A leucine projects from a loop of troponin C (slow skeletal and cardiac muscles), and side chains from all three helices of an 80-residue minibinder gather around it. Troponin C, the target here, is the calcium sensor that switches on muscle contraction. Every structure below is a prediction, and every binding outcome is inferred from those structures rather than measured.

Target sequence: MDDIYKAAVEQLTEEQKNEFKAAFDIFVLGAEDGCISTKELGKVMRMLGQNPTPEELQEMIDEVDEDGSGTVDFDEFLVMMVRCMKDDSKGKTEEELSDLFRMFDKNADGYIDLEELKIMLQATGETITEDDIEELMKDGDKNNDGRIDYDEFLEFMKGVE

Starting binder sequence: PPSPSSSSRRRRLLRRAVLEPKMKEEYSEDLVEKWRKLSKKEREKEKKKTRKILKEVKNERTKMILEAFLDIVEKYEKNQ

Folding the sequences together gives this model.
């Protein structure tokens, strides 16, 4: 076991480790060896808010999967998370927000329809009040054109003053 | 304009409203397949473990993931 790996993992808070373990265990479900497939690794990391590029992901896999077995244990997973967290989070946050924008922009015209967003939020069954939705729509549509473009979406999601 | 905590809350609500359905769609089939292979005893153990973690977890993303997990597997079992 690599001492550098242990030192990096020990910098995590117990809350962070518990979060990572909870997600990892869901993907381990039913696996006898307590490992996840490298095919699932990207999904687990994305659920935990990381967004490695395919190249970054493959590099990390190659370092831990010397024999090409296609599995990753939790200790190896923690190292991967710590390494990914050291990246500039600003670029990864923007890519995540870009993906989210494309999900809302169903017409692929570069805009989100505020009425469609309202309907989607109301359909979630969450404890979102109509007042919350109206404030969200009001804050998001700074140009008052009934739509949110990508720049407005980024500003809204980042909370820029 | 709303306070920073109010804006932060609205951003979390938006991400949850979009991400939860996407996670359920992307994840559900794989999860149900794994769940189907578990014995009844194993399923109850996993649900109990998850509920225990939920009582302690403070991170909203982790909470959302675990709640989605329970929702998916419990709906599967009710439809059996």

Each round mutates the parent sequence, meaning the best binder so far, and is judged against it.

Q: Binder T62, in the third helix, rests against target E19. What does T62L do?

A: Predicted affinity stays about the same, and T62 is retained. Leucine keeps the E19 contact and also reaches target F20, so a wider set of contacts need not bring a gain.

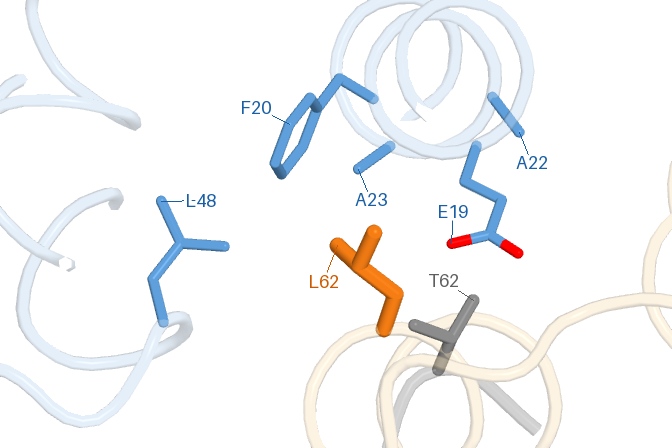
T62L near target E19, F20, A22, A23 and L48, with the old side chain gray, the new one orange and target residues blue. Here and below, any dashes link polar atoms that lie close in one sampled model; only those that persist from model to model count as bonds in the text.

Q: In the binder's first helix, R11 lies against target F156. How does R11Q fare?

A: The variant is predicted to bind about as tightly as the parent sequence, which stands. Glutamine leaves F156 and only grazes target M157 and G159, suggesting that the arginine's contact contributes little.

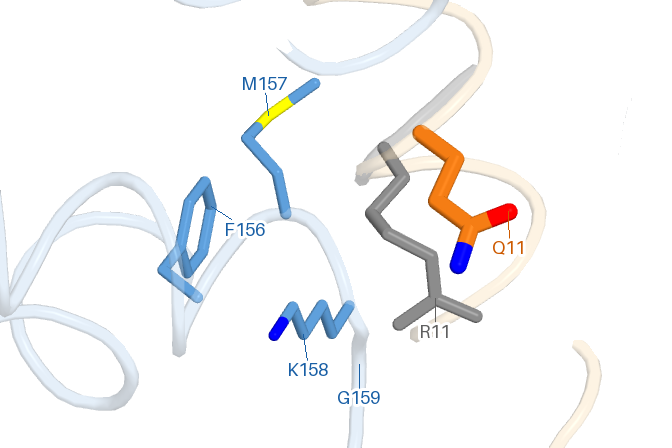
R11Q beside target F156, M157, K158 and G159.

Q: Binder V32, also in the first helix, makes no lasting contact with the target. What follows from V32I?

A: The mutation is computed to be neutral and is not kept. Isoleucine finds no steady partner either, so its extra carbon probably has nothing to bury against on the target.

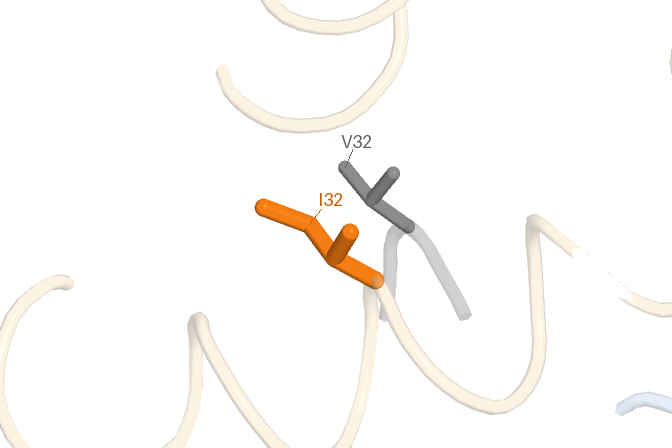
V32I, with no target residue near enough to draw.

Q: Binder R16, in the first helix, leans on target E126 and forms a salt bridge with it. What happens with R16Y?

A: Predicted affinity holds level, and R16 stays. Tyrosine settles against target T124 instead, where its ring may make up for the lost charge pair.

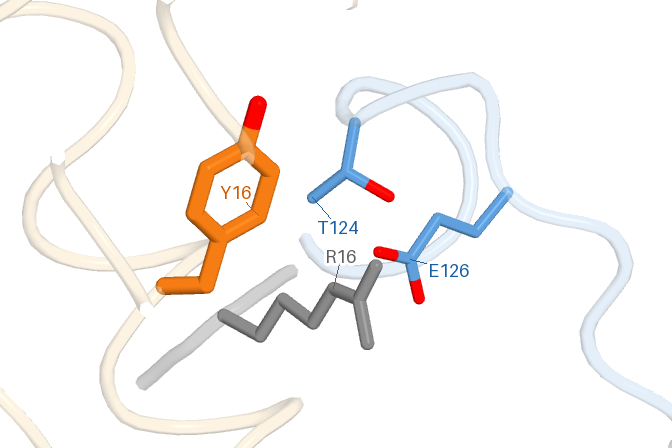
R16Y with target T124 and E126.

Q: Late in the first helix, binder W35 touches the target's loop leucine, L29. What is the effect of W35Y?

A: The modelled interface is about as good as before, and the parent sequence is unchanged. The smaller ring has no steady target contact. Other binder residues also surround L29, which may explain the tolerance.

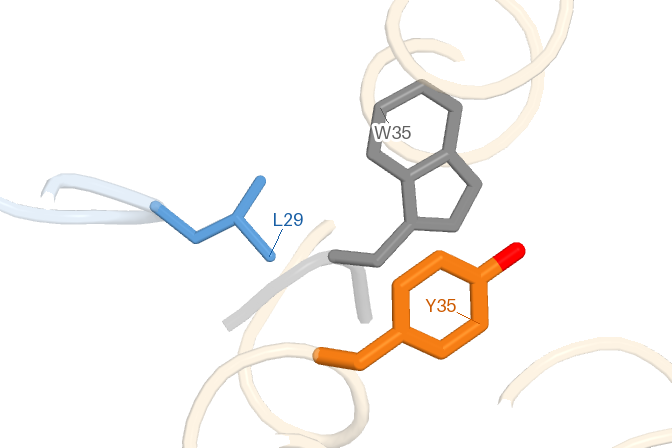
W35Y and target L29.

Q: Binder K49, in the second helix, forms a salt bridge with target D25. How does K49Y compare?

A: It is predicted to bind more weakly and is dropped. The variant cannot be placed reliably on the target, so its contacts are unknown. A plausible cause is that a bulky, neutral ring cannot replace the positive charge facing D25.

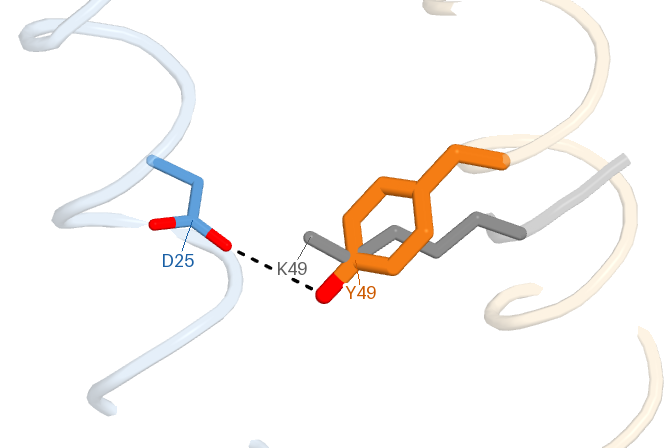
K49Y and target D25.

Q: In the first helix, binder S7 has no steady target contact, while R11 meets target F156. What do S7P and R11K do together?

A: Predicted affinity increases, and both mutations enter the parent sequence. Proline has no lasting partner, and lysine only brushes target M157 and K158, so the contacts do not explain the gain. Proline can suit the start of a helix, but neither mutation is tested alone and neither can take the credit.

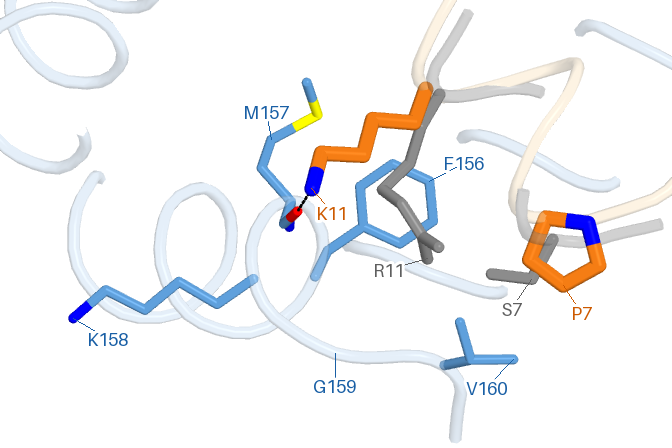
R11K and S7P, with target F156, M157, K158, G159 and V160.

Q: Binder R16 still pairs with target E126. What does R16N do?

A: The modelled interface deteriorates, so arginine remains. Asparagine hardly reaches target T124 and E126, and more distant contacts with target I26, F27 and M47 are lost. Since tyrosine is tolerated here in the earlier parent sequence, reach may matter more than charge.

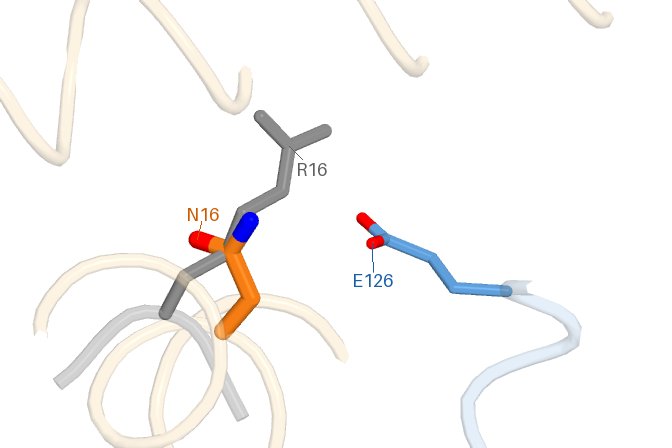
R16N beside target E126.

Q: Binder N59 sits in the loop before the third helix, against target E19. How does N59S fare?

A: Predicted binding is essentially unchanged, and N59 stays. Serine also touches E19, so either small polar side chain appears to serve.

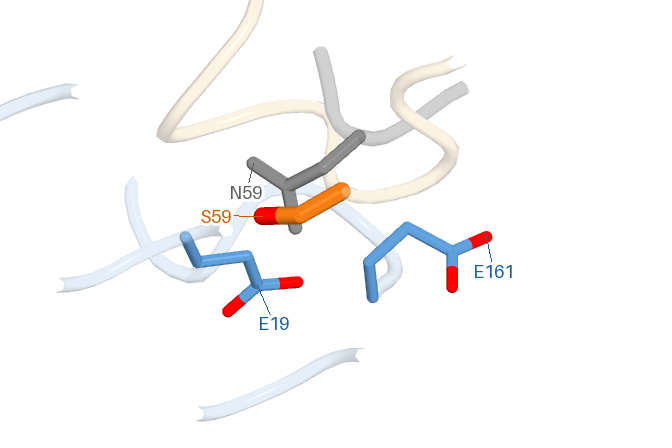
N59S near target E19 and E161, with the old binder laid onto the new pose.

Q: Binder Y27, in the first helix, contacts target K43 and M47, and binder E46, in the second, contacts target L29. What comes of Y27R with E46R?

A: Predicted affinity decreases sharply, and both are discarded. No dependable bound arrangement emerges. Arginine at binder position 27 could be repelled by target K43 and R46 and would suit M47 poorly, but the charge reversal at binder position 46 may also be responsible.

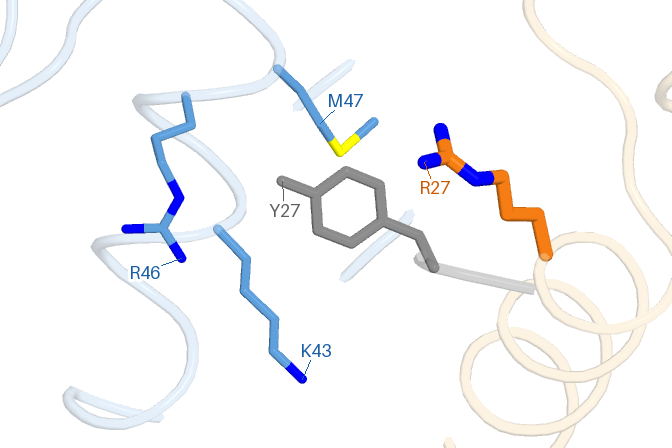
Y27R near target K43, R46 and M47, with the variant laid onto the earlier design's pose.

Q: Toward opposite ends of the first helix, binder R9 bonds to the backbone of target T127 and pairs with D132, while binder K34 bonds to the backbone of target F27, touches F27 and L29, and pairs with E40. What about R9F with K34R?

A: Together they are computed to be neutral, and neither is adopted. The binder shifts, with phenylalanine trading the polar contacts for target L136, while arginine preserves the hydrogen bond and salt bridge of K34. New nonpolar contacts may offset those lost.

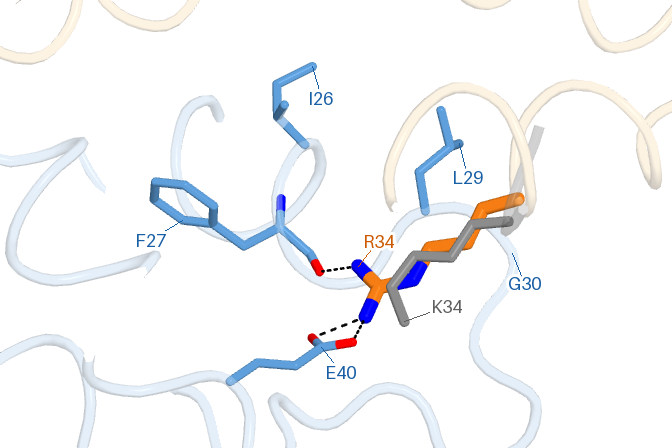
K34R among target I26, F27, L29, G30 and E40.

Q: Binder R15, in the first helix, lies along target M157. What is the effect of R15T?

A: There is no clear change in predicted affinity, so R15 remains. The shorter threonine only skims M157, which implies that this contact is dispensable.

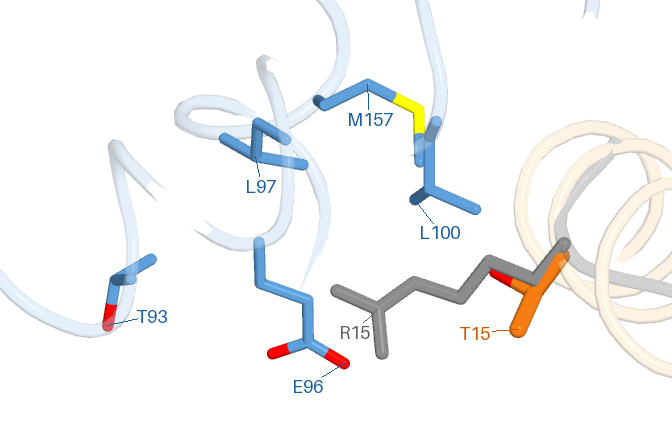
R15T with target T93, E96, L97, L100 and M157.

Q: Binder P2, in the opening loop, has no steady partner, and binder T62 touches target E19. How do P2N and T62H fare together?

A: The pair is computed to be unfavorable and is set aside. Asparagine stays unengaged, while histidine contacts target N18, E19 and A22. Leucine is tolerated at position 62, so a rigid polar ring may fit less well, but the contacts show no clear cause and P2N cannot be excluded.

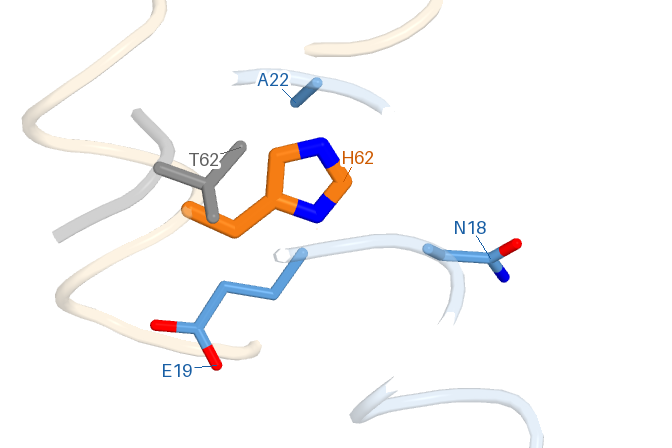
T62H beside target N18, E19 and A22.

Q: Binder Y27 rests against target K43 and M47. What does Y27L do?

A: This variant is predicted to bind more tightly and becomes the parent sequence. Leucine keeps M47 and exchanges K43 for target F27. A compact hydrocarbon side chain probably suits this nonpolar patch better than tyrosine or arginine. Elsewhere, binder R12 gains a salt bridge with target E126, which may contribute.

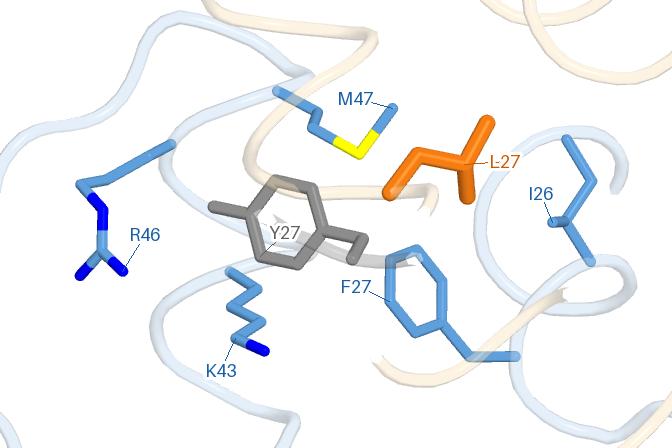
Y27L among target I26, F27, K43, R46 and M47.

Q: Binder S3, in the opening loop, makes no lasting target contact. What follows from S3P?

A: The modelled interface neither improves nor deteriorates appreciably, and S3 is kept. Proline is just as unengaged, so stiffening this spot seems to matter little.

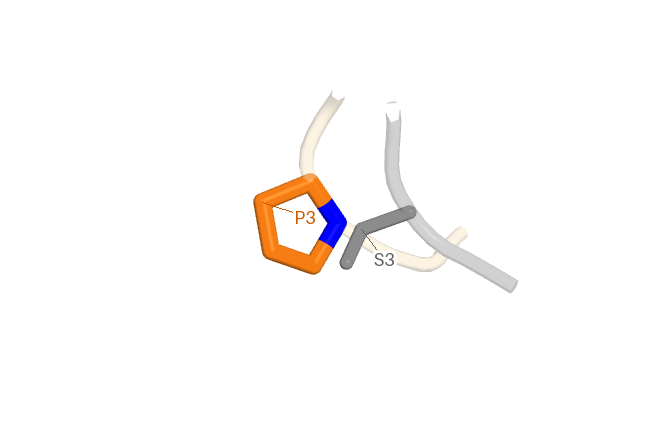
S3P, with no target residue near enough to draw.

Q: Binder E20, midway along the first helix, only grazes target T124. How does E20Y compare?

A: The modelled interface improves, and Y20 is carried forward. Tyrosine makes only glancing contact with target A123 and T124, so direct packing hardly explains it. In the starting design E20 lies near target E126, and removing that like charge may help. Nearby, binder R16 gains a hydrogen bond to the T124 backbone, and binder L13 meets target I128 and D132.

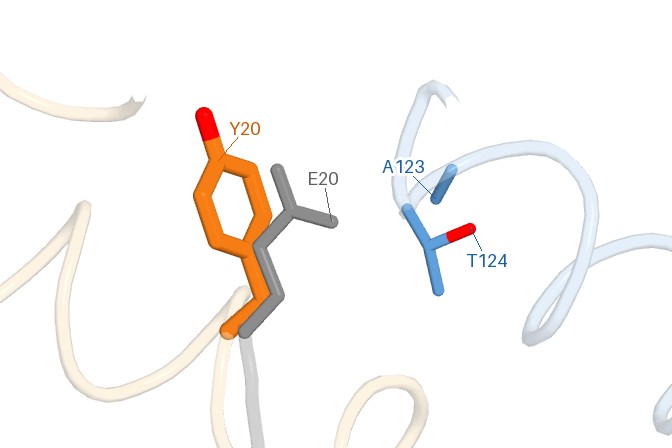
E20Y beside target A123 and T124.

Q: Binder R9 bonds to the backbone of target T127 and pairs with D132, and binder L27 now sits against target I26 and F27. What happens with R9L and L27R?

A: The variant is predicted to bind far more weakly, and the parent sequence stands. L9 has no steady contact, while R27 touches target F27 and bonds to the I26 backbone. Both large losses involve arginine at position 27, whereas replacing R9 is tolerated in another round. That points to a charge misplaced on a nonpolar patch, although no round isolates it.

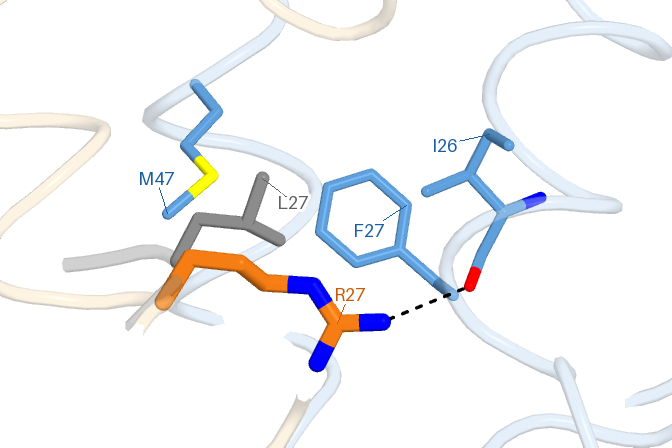
L27R with target I26, F27 and M47.

Q: Binder F69, in the third helix, lies against target I26. What does F69M do?

A: Predicted affinity is about the same, and F69 stays. Methionine maintains the I26 contact, suggesting that nonpolar bulk is enough without an aromatic ring.

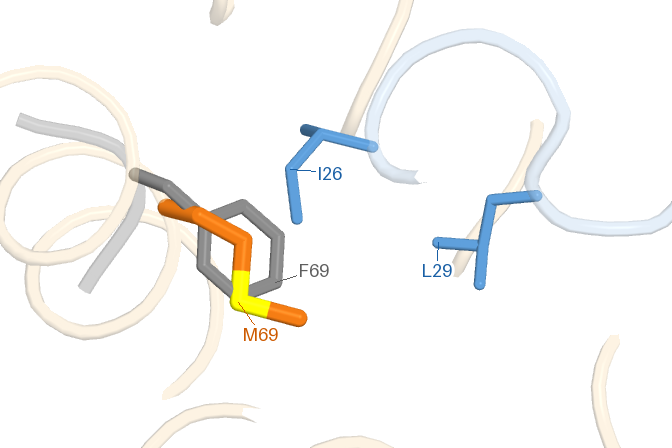
F69M near target I26 and L29.

The best design overall carries S7P, R11K, E20Y and Y27L, and it is predicted to bind far more tightly than the start, with a confidently modelled interface.

Final binder sequence: PPSPSSPSRRKRLLRRAVLYPKMKEELSEDLVEKWRKLSKKEREKEKKKTRKILKEVKNERTKMILEAFLDIVEKYEKNQ

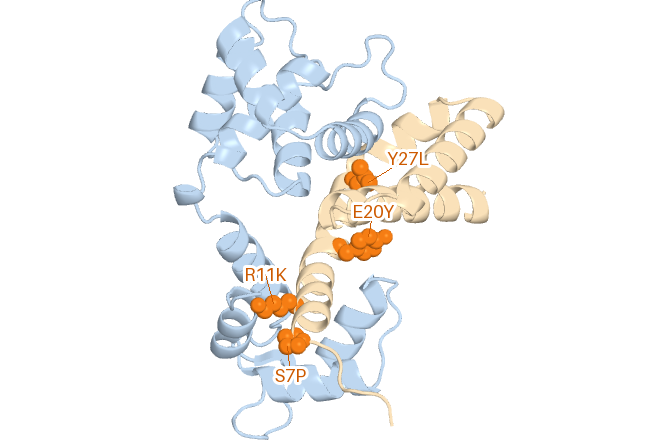
The whole final complex, with the target pale blue, the binder pale orange and the side chains from S7P, R11K, E20Y and Y27L as orange spheres.

For this target, the predictions favor a long helix that presents nonpolar side chains to two regions. Binder L13, L14, A17, V18 and L19 cover the surface around target L100, L121, I128, L136, F156 and M157. Binder M23 and L27, joined by I65, L66 and F69 from the third helix, cover target A22, I26, F27, M47 and L48. Most of these are never mutated, so their role rests on modelled contacts alone. Of those tested, position 27 does best with leucine, and position 69 accepts phenylalanine or methionine.

Around these patches, the predictions favor side chains that complement an acidic rim: lysine at binder position 49 facing target D25, a large residue such as arginine or tyrosine at 16, and tyrosine rather than glutamate at 20. Binder P7 and K11 are favored as a pair. They disfavor tyrosine at 49, the short asparagine at 16, P2N combined with T62H, and above all the combinations that put arginine at 27.